# Nanobody substitutions at the surface of a MafI immunity protein

The target is a MafI family immunity protein from Escherichia, possibly a single domain of it: MMTTATGIELKEFGENFHDRLSEDELNYALSYIDFGEEPLAFEILCDYICENDLVITKSEYEHLCSF

The starting binder is a 126-residue nanobody (VHH): QVQLVESGGGPVEAGGSLRLSCAASGRTSSTDLFAWFRQAPGKEREFLSVLMWDHGPTSIADSVKGRFTMSRDPAKITVYLQMNGLKPEDTAVYYCAAGKANYGTSSYSESQYDDWGQGTQVTVSS

The two are predicted to dock like this:
């Protein structure tokens, strides 16, 4: 499987949320990377963060803004 | 468990077109991915395409890109494989597969898919 640099970073970012998002949520969102849909995967993760009212670190916020 | 029934295969002349259908029954919200594979006589099963059911994006194997396209009908819970420009080397049994998304496993791999149809034969004559 060939994954873009953005796709690799997004998977790594999403993996930081294993204790704040369910396995099903992460699998669903991050699987879009195989379809070249990194922007959609990012949008879904952001939606989950908002829907679950997650508290994120400053580092995580800065990482989100970089995508 | 998703039950998958392929149809639409058969004999076709080289250069012709076919549309395969895969009707899914028993689909739940945990069924995220649908895929097409094929197996020619004496060869290993080959990935062709995958579709993520929600929103419907697809990924197509390079070997058939430009000739094959995958699509879905949400109302019928059915996925399709449109095959154009068929060649004798496309002769194979075509399989539909379904699975739950797992980003740690390639969507192109057989191991991603838990449920498989029995296949439909496509035979392309020269």
């Amino acid at each position: 499987m060939m994954t873009t640099a953005t796709g690799i970073e997004l998977k790594e970012f999403g993996e930081n949320f294993h204790d704040r998002l369910s396995e099903d949520e992460l699998n669903y969102a991050l699987s879009y990377i195989d379809f070249g849909e990194e922007p959609l995967a990012f949008e879904i993760l952001c939606d989950y963060i908002c829907e679950n009212d997650l508290v994120i670190t400053k580092s995580e916020y800065e990482h989100l803004c970089s995508f | 468990q998703v039950q998958l029934v392929e149809s639409g295969g058969g004999p076709v002349e080289a250069g012709g077109s076919l549309r395969l259908s895969c009707a899914a029954s028993g689909r739940t919200s945990s069924t995220d991915l649908f895929a097409w594979f094929r197996q020619a006589p004496g060869k290993e099963r080959e990935f062709l395409s995958v579709l993520m059911w929600d929103h419907g994006p697809t990924s197509i194997a390079d070997s058939v890109k430009g000739r094959f396209t995958m699509s879905r009908d949400p109302a019928k819970i059915t996925v399709y494989l449109q095959m154009n420009g068929l060649k004798p080397e496309d002769t194979a049994v075509y399989y539909c597969a379904a699975g739950k998304a797992n980003y740690g496993t390639s969507s192109y791999s057989e191991s991603q898919y838990d449920d498989w149809g029995q296949g439909t034969q496509v035979t392309v004559s020269s």

The site is largely helical, with target Y28, Y32 and F35 facing the binder's CDR1 and CDR2 loops, and target D24, N27, L30 and D34 meeting CDR3. Numbering runs sequentially along each chain rather than following an antibody scheme. All structures and effects on binding are computed estimates, presumably reasonable but not measured. Each mutant is built on, and compared with, the best design so far, called the current lead.

## The surface around target F35 and D34

The first mutant changes P to V at position 57 in CDR2, where the proline rests against target Y32 and F35. It ranks better and becomes the current lead. Valine keeps both contacts and reaches target E37, while binder H55 settles against Y32 and binder D54 loses a backbone hydrogen bond to it. Removing the proline ring may let the loop fit this aromatic surface more comfortably.

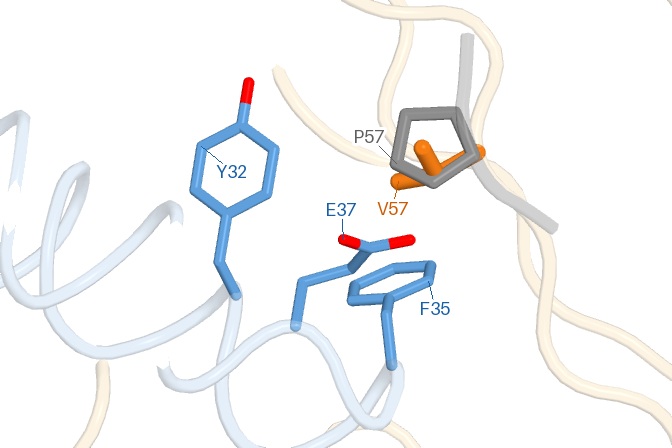
P to V at binder position 57 beside target Y32, F35 and E37, with the old side chain gray, the new one orange and target residues blue. Only one of the repeated predictions is pictured each time, with dashes for its possible hydrogen bonds; the discussion ignores those that don't recur across predictions.

In CDR1, L33 lies against target F35. With L to I at position 33, predicted binding is weaker, and leucine stays. The mutant has no reliable placement on the target, so its contacts cannot be read. Isoleucine is the same size but branches nearer the backbone, which suggests that shape matters here as well as hydrophobicity.

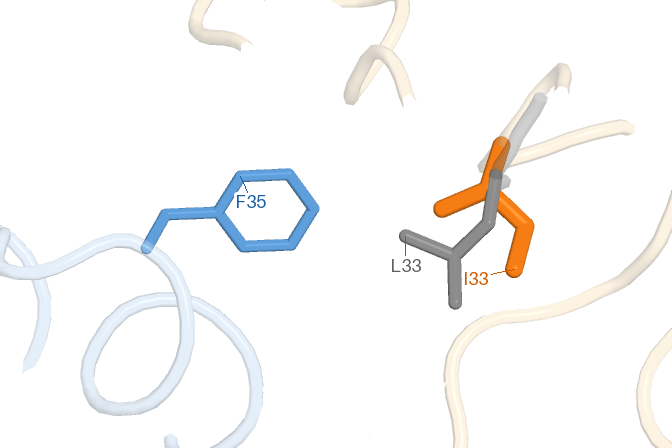
L to I at binder position 33, with target F35.

Two CDR3 substitutions come together, S to V at position 107 and Y to W at position 108. S107 touches target D34 and hydrogen-bonds to it through both side chain and backbone, while Y108 contacts target M1 and D34 and bonds to the D34 backbone. The modelled interface improves, and both are carried forward. The two side-chain hydrogen bonds disappear, but the backbone bond at 107 and the packing remain. Elsewhere, binder M52 gains target Y28 and binder Y103 loses target H18. Added nonpolar surface may outweigh the lost bonds, though neither substitution can be credited alone.

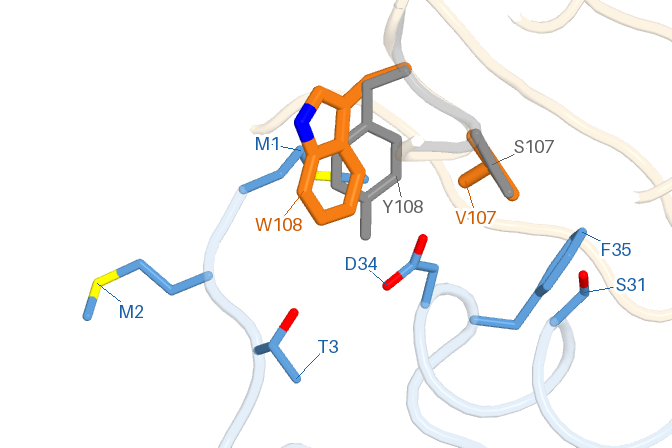
S to V at binder position 107 and Y to W at position 108, near target M1, M2, D34 and F35.

The next mutant has D to S at position 54, a CDR2 residue that sits against target Y28. Its rank is about the same, so the current lead is retained. Serine forms a hydrogen bond to Y28 in place of the packing, apparently an even exchange.

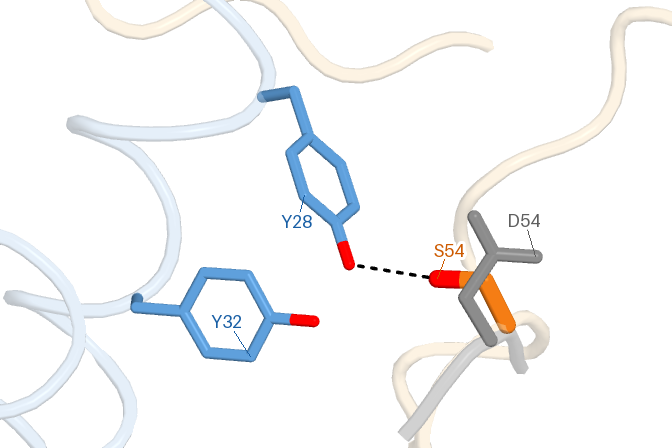
D to S at binder position 54, with target Y28 and Y32.

Binder V107, which touches target D34 and bonds to it through the backbone, is tested by V to G at position 107. Predicted binding is much weaker, with no dependable bound arrangement, and valine is kept. Glycine could in principle make the same backbone bond. Because serine and valine both support that bond, the likely problem is the absence of a side chain, which removes packing and loosens the loop.

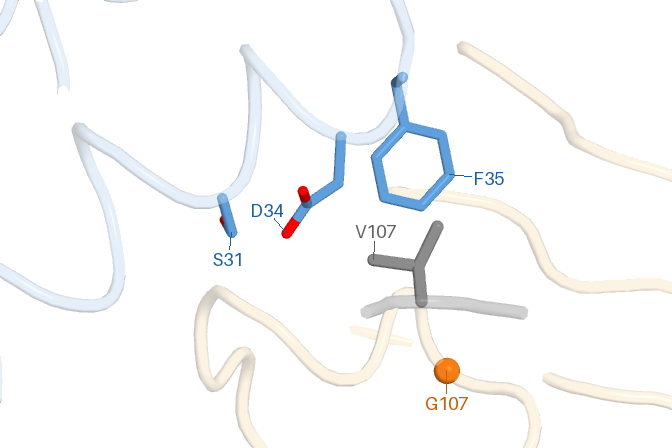
V to G at binder position 107, near target S31, D34 and F35.

## CDR3 along the target helices

N102 in CDR3 only grazes target N27 and S31. Changing N to A at position 102 ranks far worse and is discarded. The complex can no longer be modelled with confidence, a result that such faint contacts do not explain. The asparagine may help to hold the loop in shape.

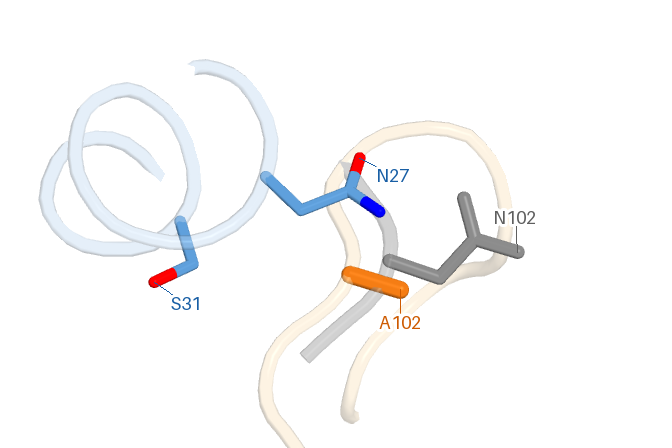
N to A at binder position 102, with target N27 and S31.

Nearby, G to R at position 104 replaces a binder residue with no consistent target contact. Predicted binding is stronger, and this mutant takes over as the current lead. Arginine forms a salt bridge with target E23. Binder A101 also gains a backbone hydrogen bond to target N27 and binder W108 reaches target M2, while binder M52 leaves Y28. A long, positively charged side chain plausibly suits this acidic edge of the site.

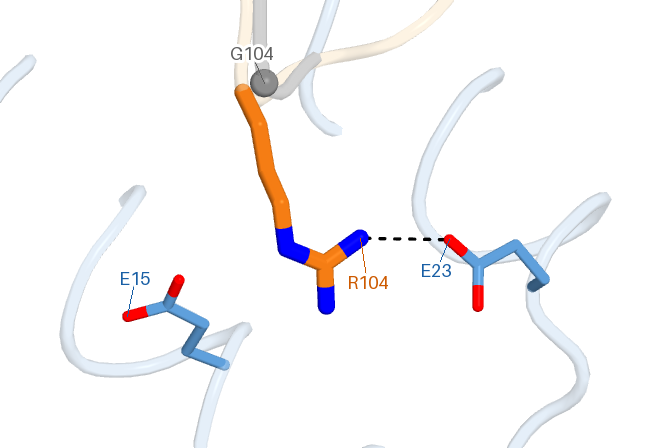
G to R at binder position 104, with target E15 and E23.

The backbone of binder A101 now bonds to target N27. A to P at position 101 leaves the ranking essentially unchanged and is not adopted. The bond survives and the proline ring leans on N27; binder T31 gains target Y28, and binder M52 loses target S31. These gains and losses appear to balance.

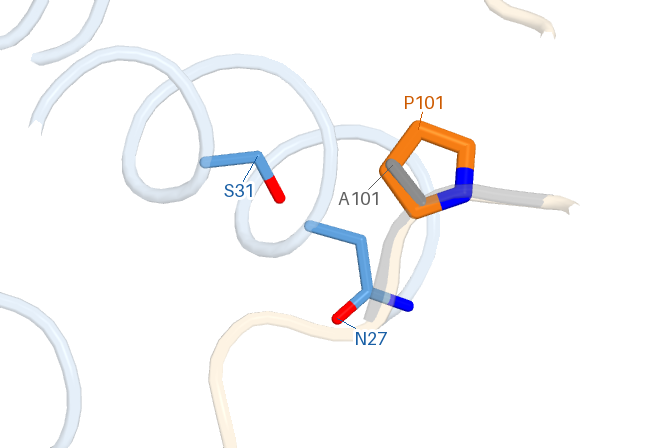
A to P at binder position 101, with target N27 and S31.

Y to F at position 103 alters a CDR3 ring that lies against target E15, L26, N27 and L30, with backbone hydrogen bonds to K11 and N27. The mutant ranks better, and the substitution is kept. Phenylalanine preserves all of these contacts and also packs against K11. The tyrosine hydroxyl has no target partner in the preceding lead, so removing it probably favors burial beside the two leucines.

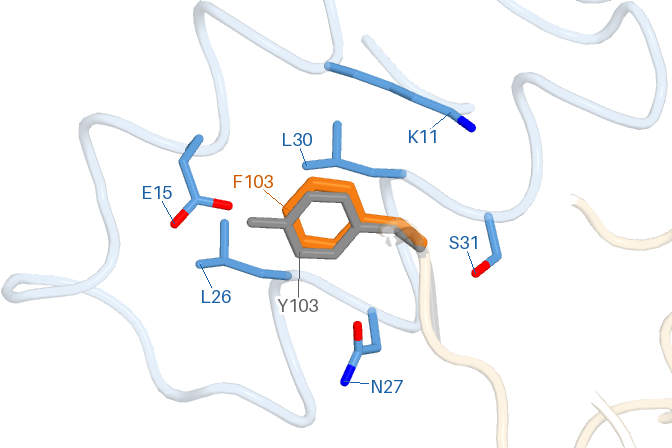
Y to F at binder position 103, among target K11, E15, L26, N27 and L30.

A double mutant combines A to P at position 101 with W to Y at position 108. Binder A101 touches and bonds to target N27, and W108 covers target M1, M2 and D34. The modelled interface deteriorates, and neither substitution is retained. Proline keeps the N27 contacts, while tyrosine regains its bond to the D34 backbone but loses M2. The salt bridge from binder K100 to target D24 disappears, and binder T31 and M52 shift as they did with proline alone. Since proline was neutral in an earlier lead, the smaller ring at 108 is the likelier cause, though it is not isolated.

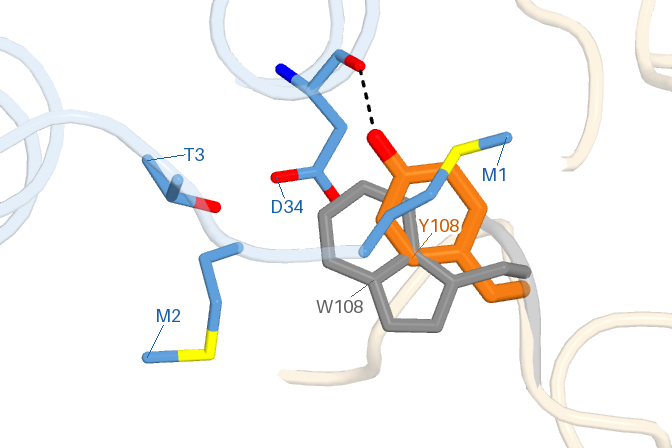
W to Y at binder position 108, near target M1, M2, T3 and D34.

## CDR contacts around target N27, Y28 and Y32

Another mutant pairs H to S at position 55 with A to P at position 101. H55 in CDR2 rests on target Y32 and L40, and A101 has its contact and backbone bond with target N27. This pair ranks better, and both substitutions enter the current lead. Serine hydrogen-bonds to Y32, and proline maintains the N27 interactions. Binder M52 trades target S31 for Y28, and a contact with target F35 passes from binder V57 to V107. The new hydrogen bond is a plausible contributor, but serine is never tested without the proline.

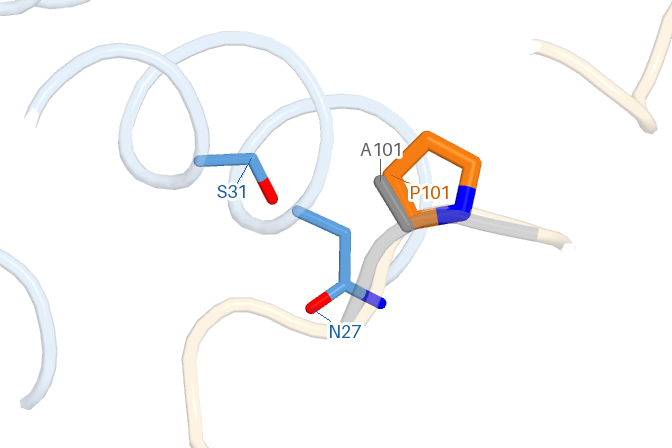
A to P at binder position 101, shown beside target N27 and S31.

N to S at position 102 is then combined with F to G at position 103. Binder N102 lightly brushes target N27 and S31, whereas F103 contacts target K11, E15, L26, N27 and L30 and makes backbone bonds to K11 and N27. Predicted binding falls sharply, and the mutant is set aside. Serine only skims N27, and glycine retains just the N27 backbone bond. Binder R104 loses its salt bridges to target E15 and E23, and binder V107 loses F35. Removing the ring probably unseats this stretch of CDR3, although position 102 is also sensitive and may share responsibility.

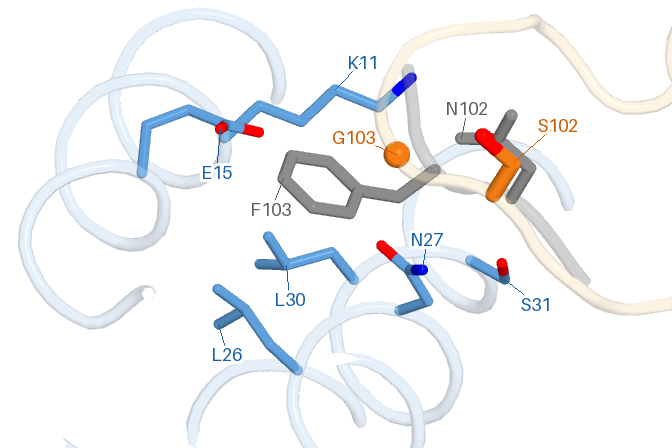
N to S at binder position 102 and F to G at position 103, with target K11, E15, L26, N27 and L30.

S to D at position 29 affects a CDR1 residue that makes no persistent contact with the target. The modelled interface is effectively unchanged, and serine remains. Aspartate finds no partner either, so the added charge is presumably too distant to matter.

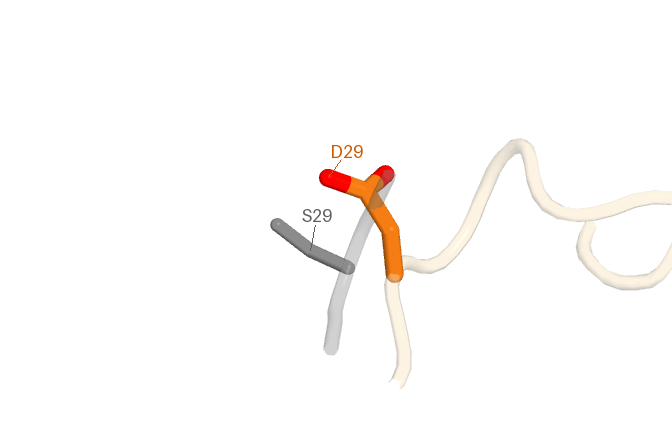
S to D at binder position 29, with no target residue near enough to be drawn.

In CDR2, V57 now touches target Y32 and E37. V to W at position 57 ranks far worse, so valine stays. No credible binding geometry emerges for this mutant. The fused rings of tryptophan may be too broad for the available space.

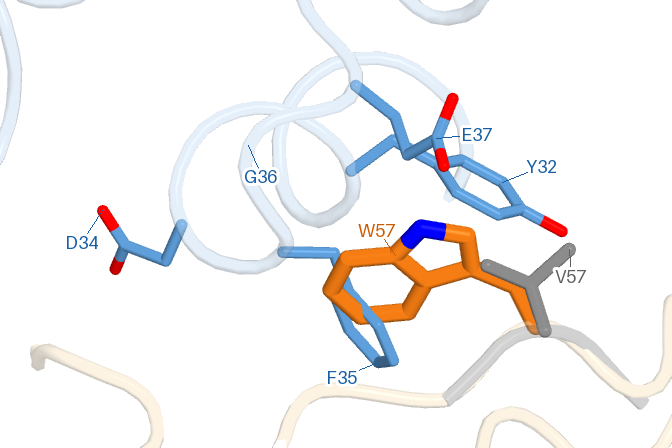
V to W at binder position 57, overlaid on the earlier design's pose near target Y32, F35 and E37.

Binder D32 in CDR1 makes only marginal contact with target Y28. Predicted binding is about the same with D to Y at position 32, and the current lead stands. The new tyrosine has no stable target contact, so its larger surface seems to go unused.

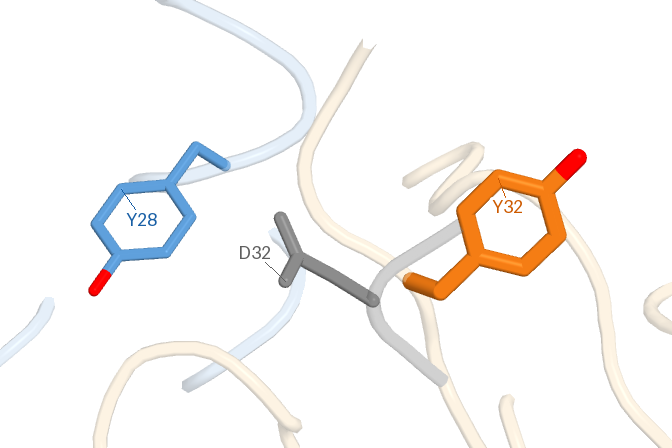
D to Y at binder position 32, with target Y28.

V to Y at position 57 again replaces the binder valine that contacts target Y32 and E37. The two designs rank about equally, and valine is retained. Tyrosine keeps those contacts and adds target F35 and L40, while binder V107 loses F35. A single aromatic ring evidently fits where tryptophan may not, but its extra contacts bring no net predicted gain.

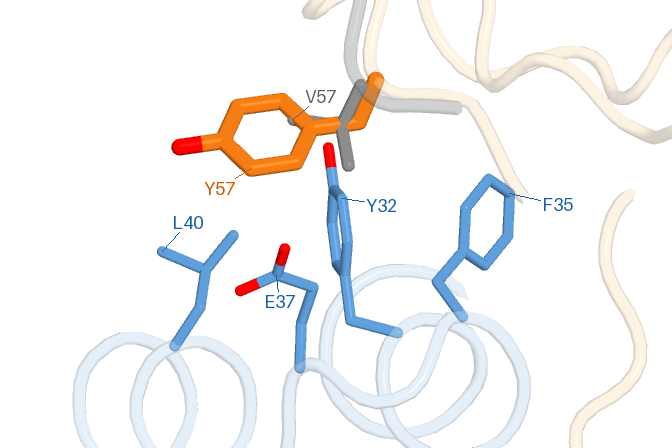
V to Y at binder position 57, with target Y32, F35, E37 and L40.

In CDR3, P to I at position 101 accompanies T to A at position 105. P101 rests on and bonds to target N27, and T105 just reaches target D34. The modelled interface deteriorates markedly, and neither substitution is kept. Isoleucine preserves the N27 interactions and adds target S31, while alanine grazes target K11 and D34. Binder M52 loses Y28 and F103 loses E15; binder V57 swaps E37 for F35, and W108 gains target T3. Either substitution could distort the loop, but the contacts do not clearly account for so large a drop.

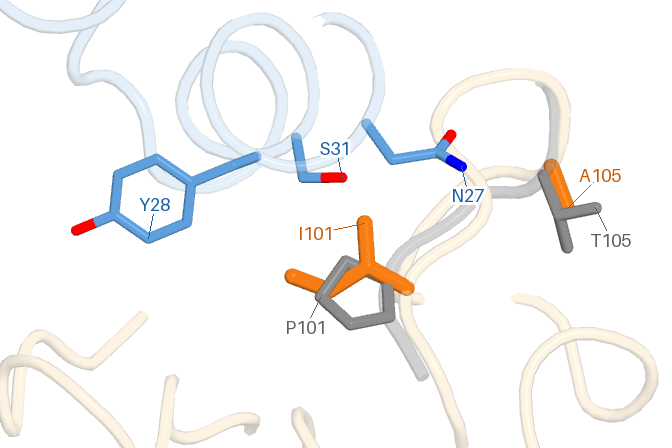
P to I at binder position 101 and T to A at position 105, with target N27, Y28 and S31.

## The assembled interface

The best design carries H to S at position 55, P to V at 57, A to P at 101, Y to F at 103, G to R at 104, S to V at 107 and Y to W at 108. It ranks far better than the starting nanobody, and its interface is predicted with confidence.

Its sequence is: QVQLVESGGGPVEAGGSLRLSCAASGRTSSTDLFAWFRQAPGKEREFLSVLMWDSGVTSIADSVKGRFTMSRDPAKITVYLQMNGLKPEDTAVYYCAAGKPNFRTSVWSESQYDDWGQGTQVTVSS

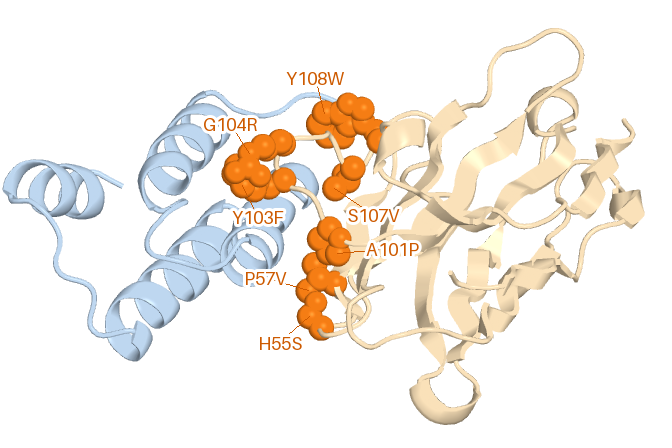
The whole final complex, with the target pale blue, the binder pale orange and side chains that differ from the start as orange spheres.

The predictions favor nonpolar packing around target Y28, Y32 and F35, supplied by binder L33, V50, M52 and V57, with S59 also touching F35. Small polar residues at binder positions 54 and 55 hydrogen-bond to the two tyrosines. In CDR3, the favored arrangement places phenylalanine at 103 against target L26 and L30, with backbone bonds from positions 101 and 103 to target N27. Positive charges at 100 and 104 pair with target D24 and with E15 and E23, respectively. Binder V107 engages target D34 and F35, while W108 covers the target's N-terminal methionines, joined at M1 by framework F47.

The predictions disfavor isoleucine at binder position 33, tryptophan at 57, alanine at 102 and glycine at 107. They also disfavor serine at 102 combined with glycine at 103, isoleucine at 101 combined with alanine at 105, and tyrosine at 108 combined with proline at 101. The substitutions tried at binder positions 29 and 32 offer no predicted benefit, whereas N102 appears worth preserving despite its faint contact with the target.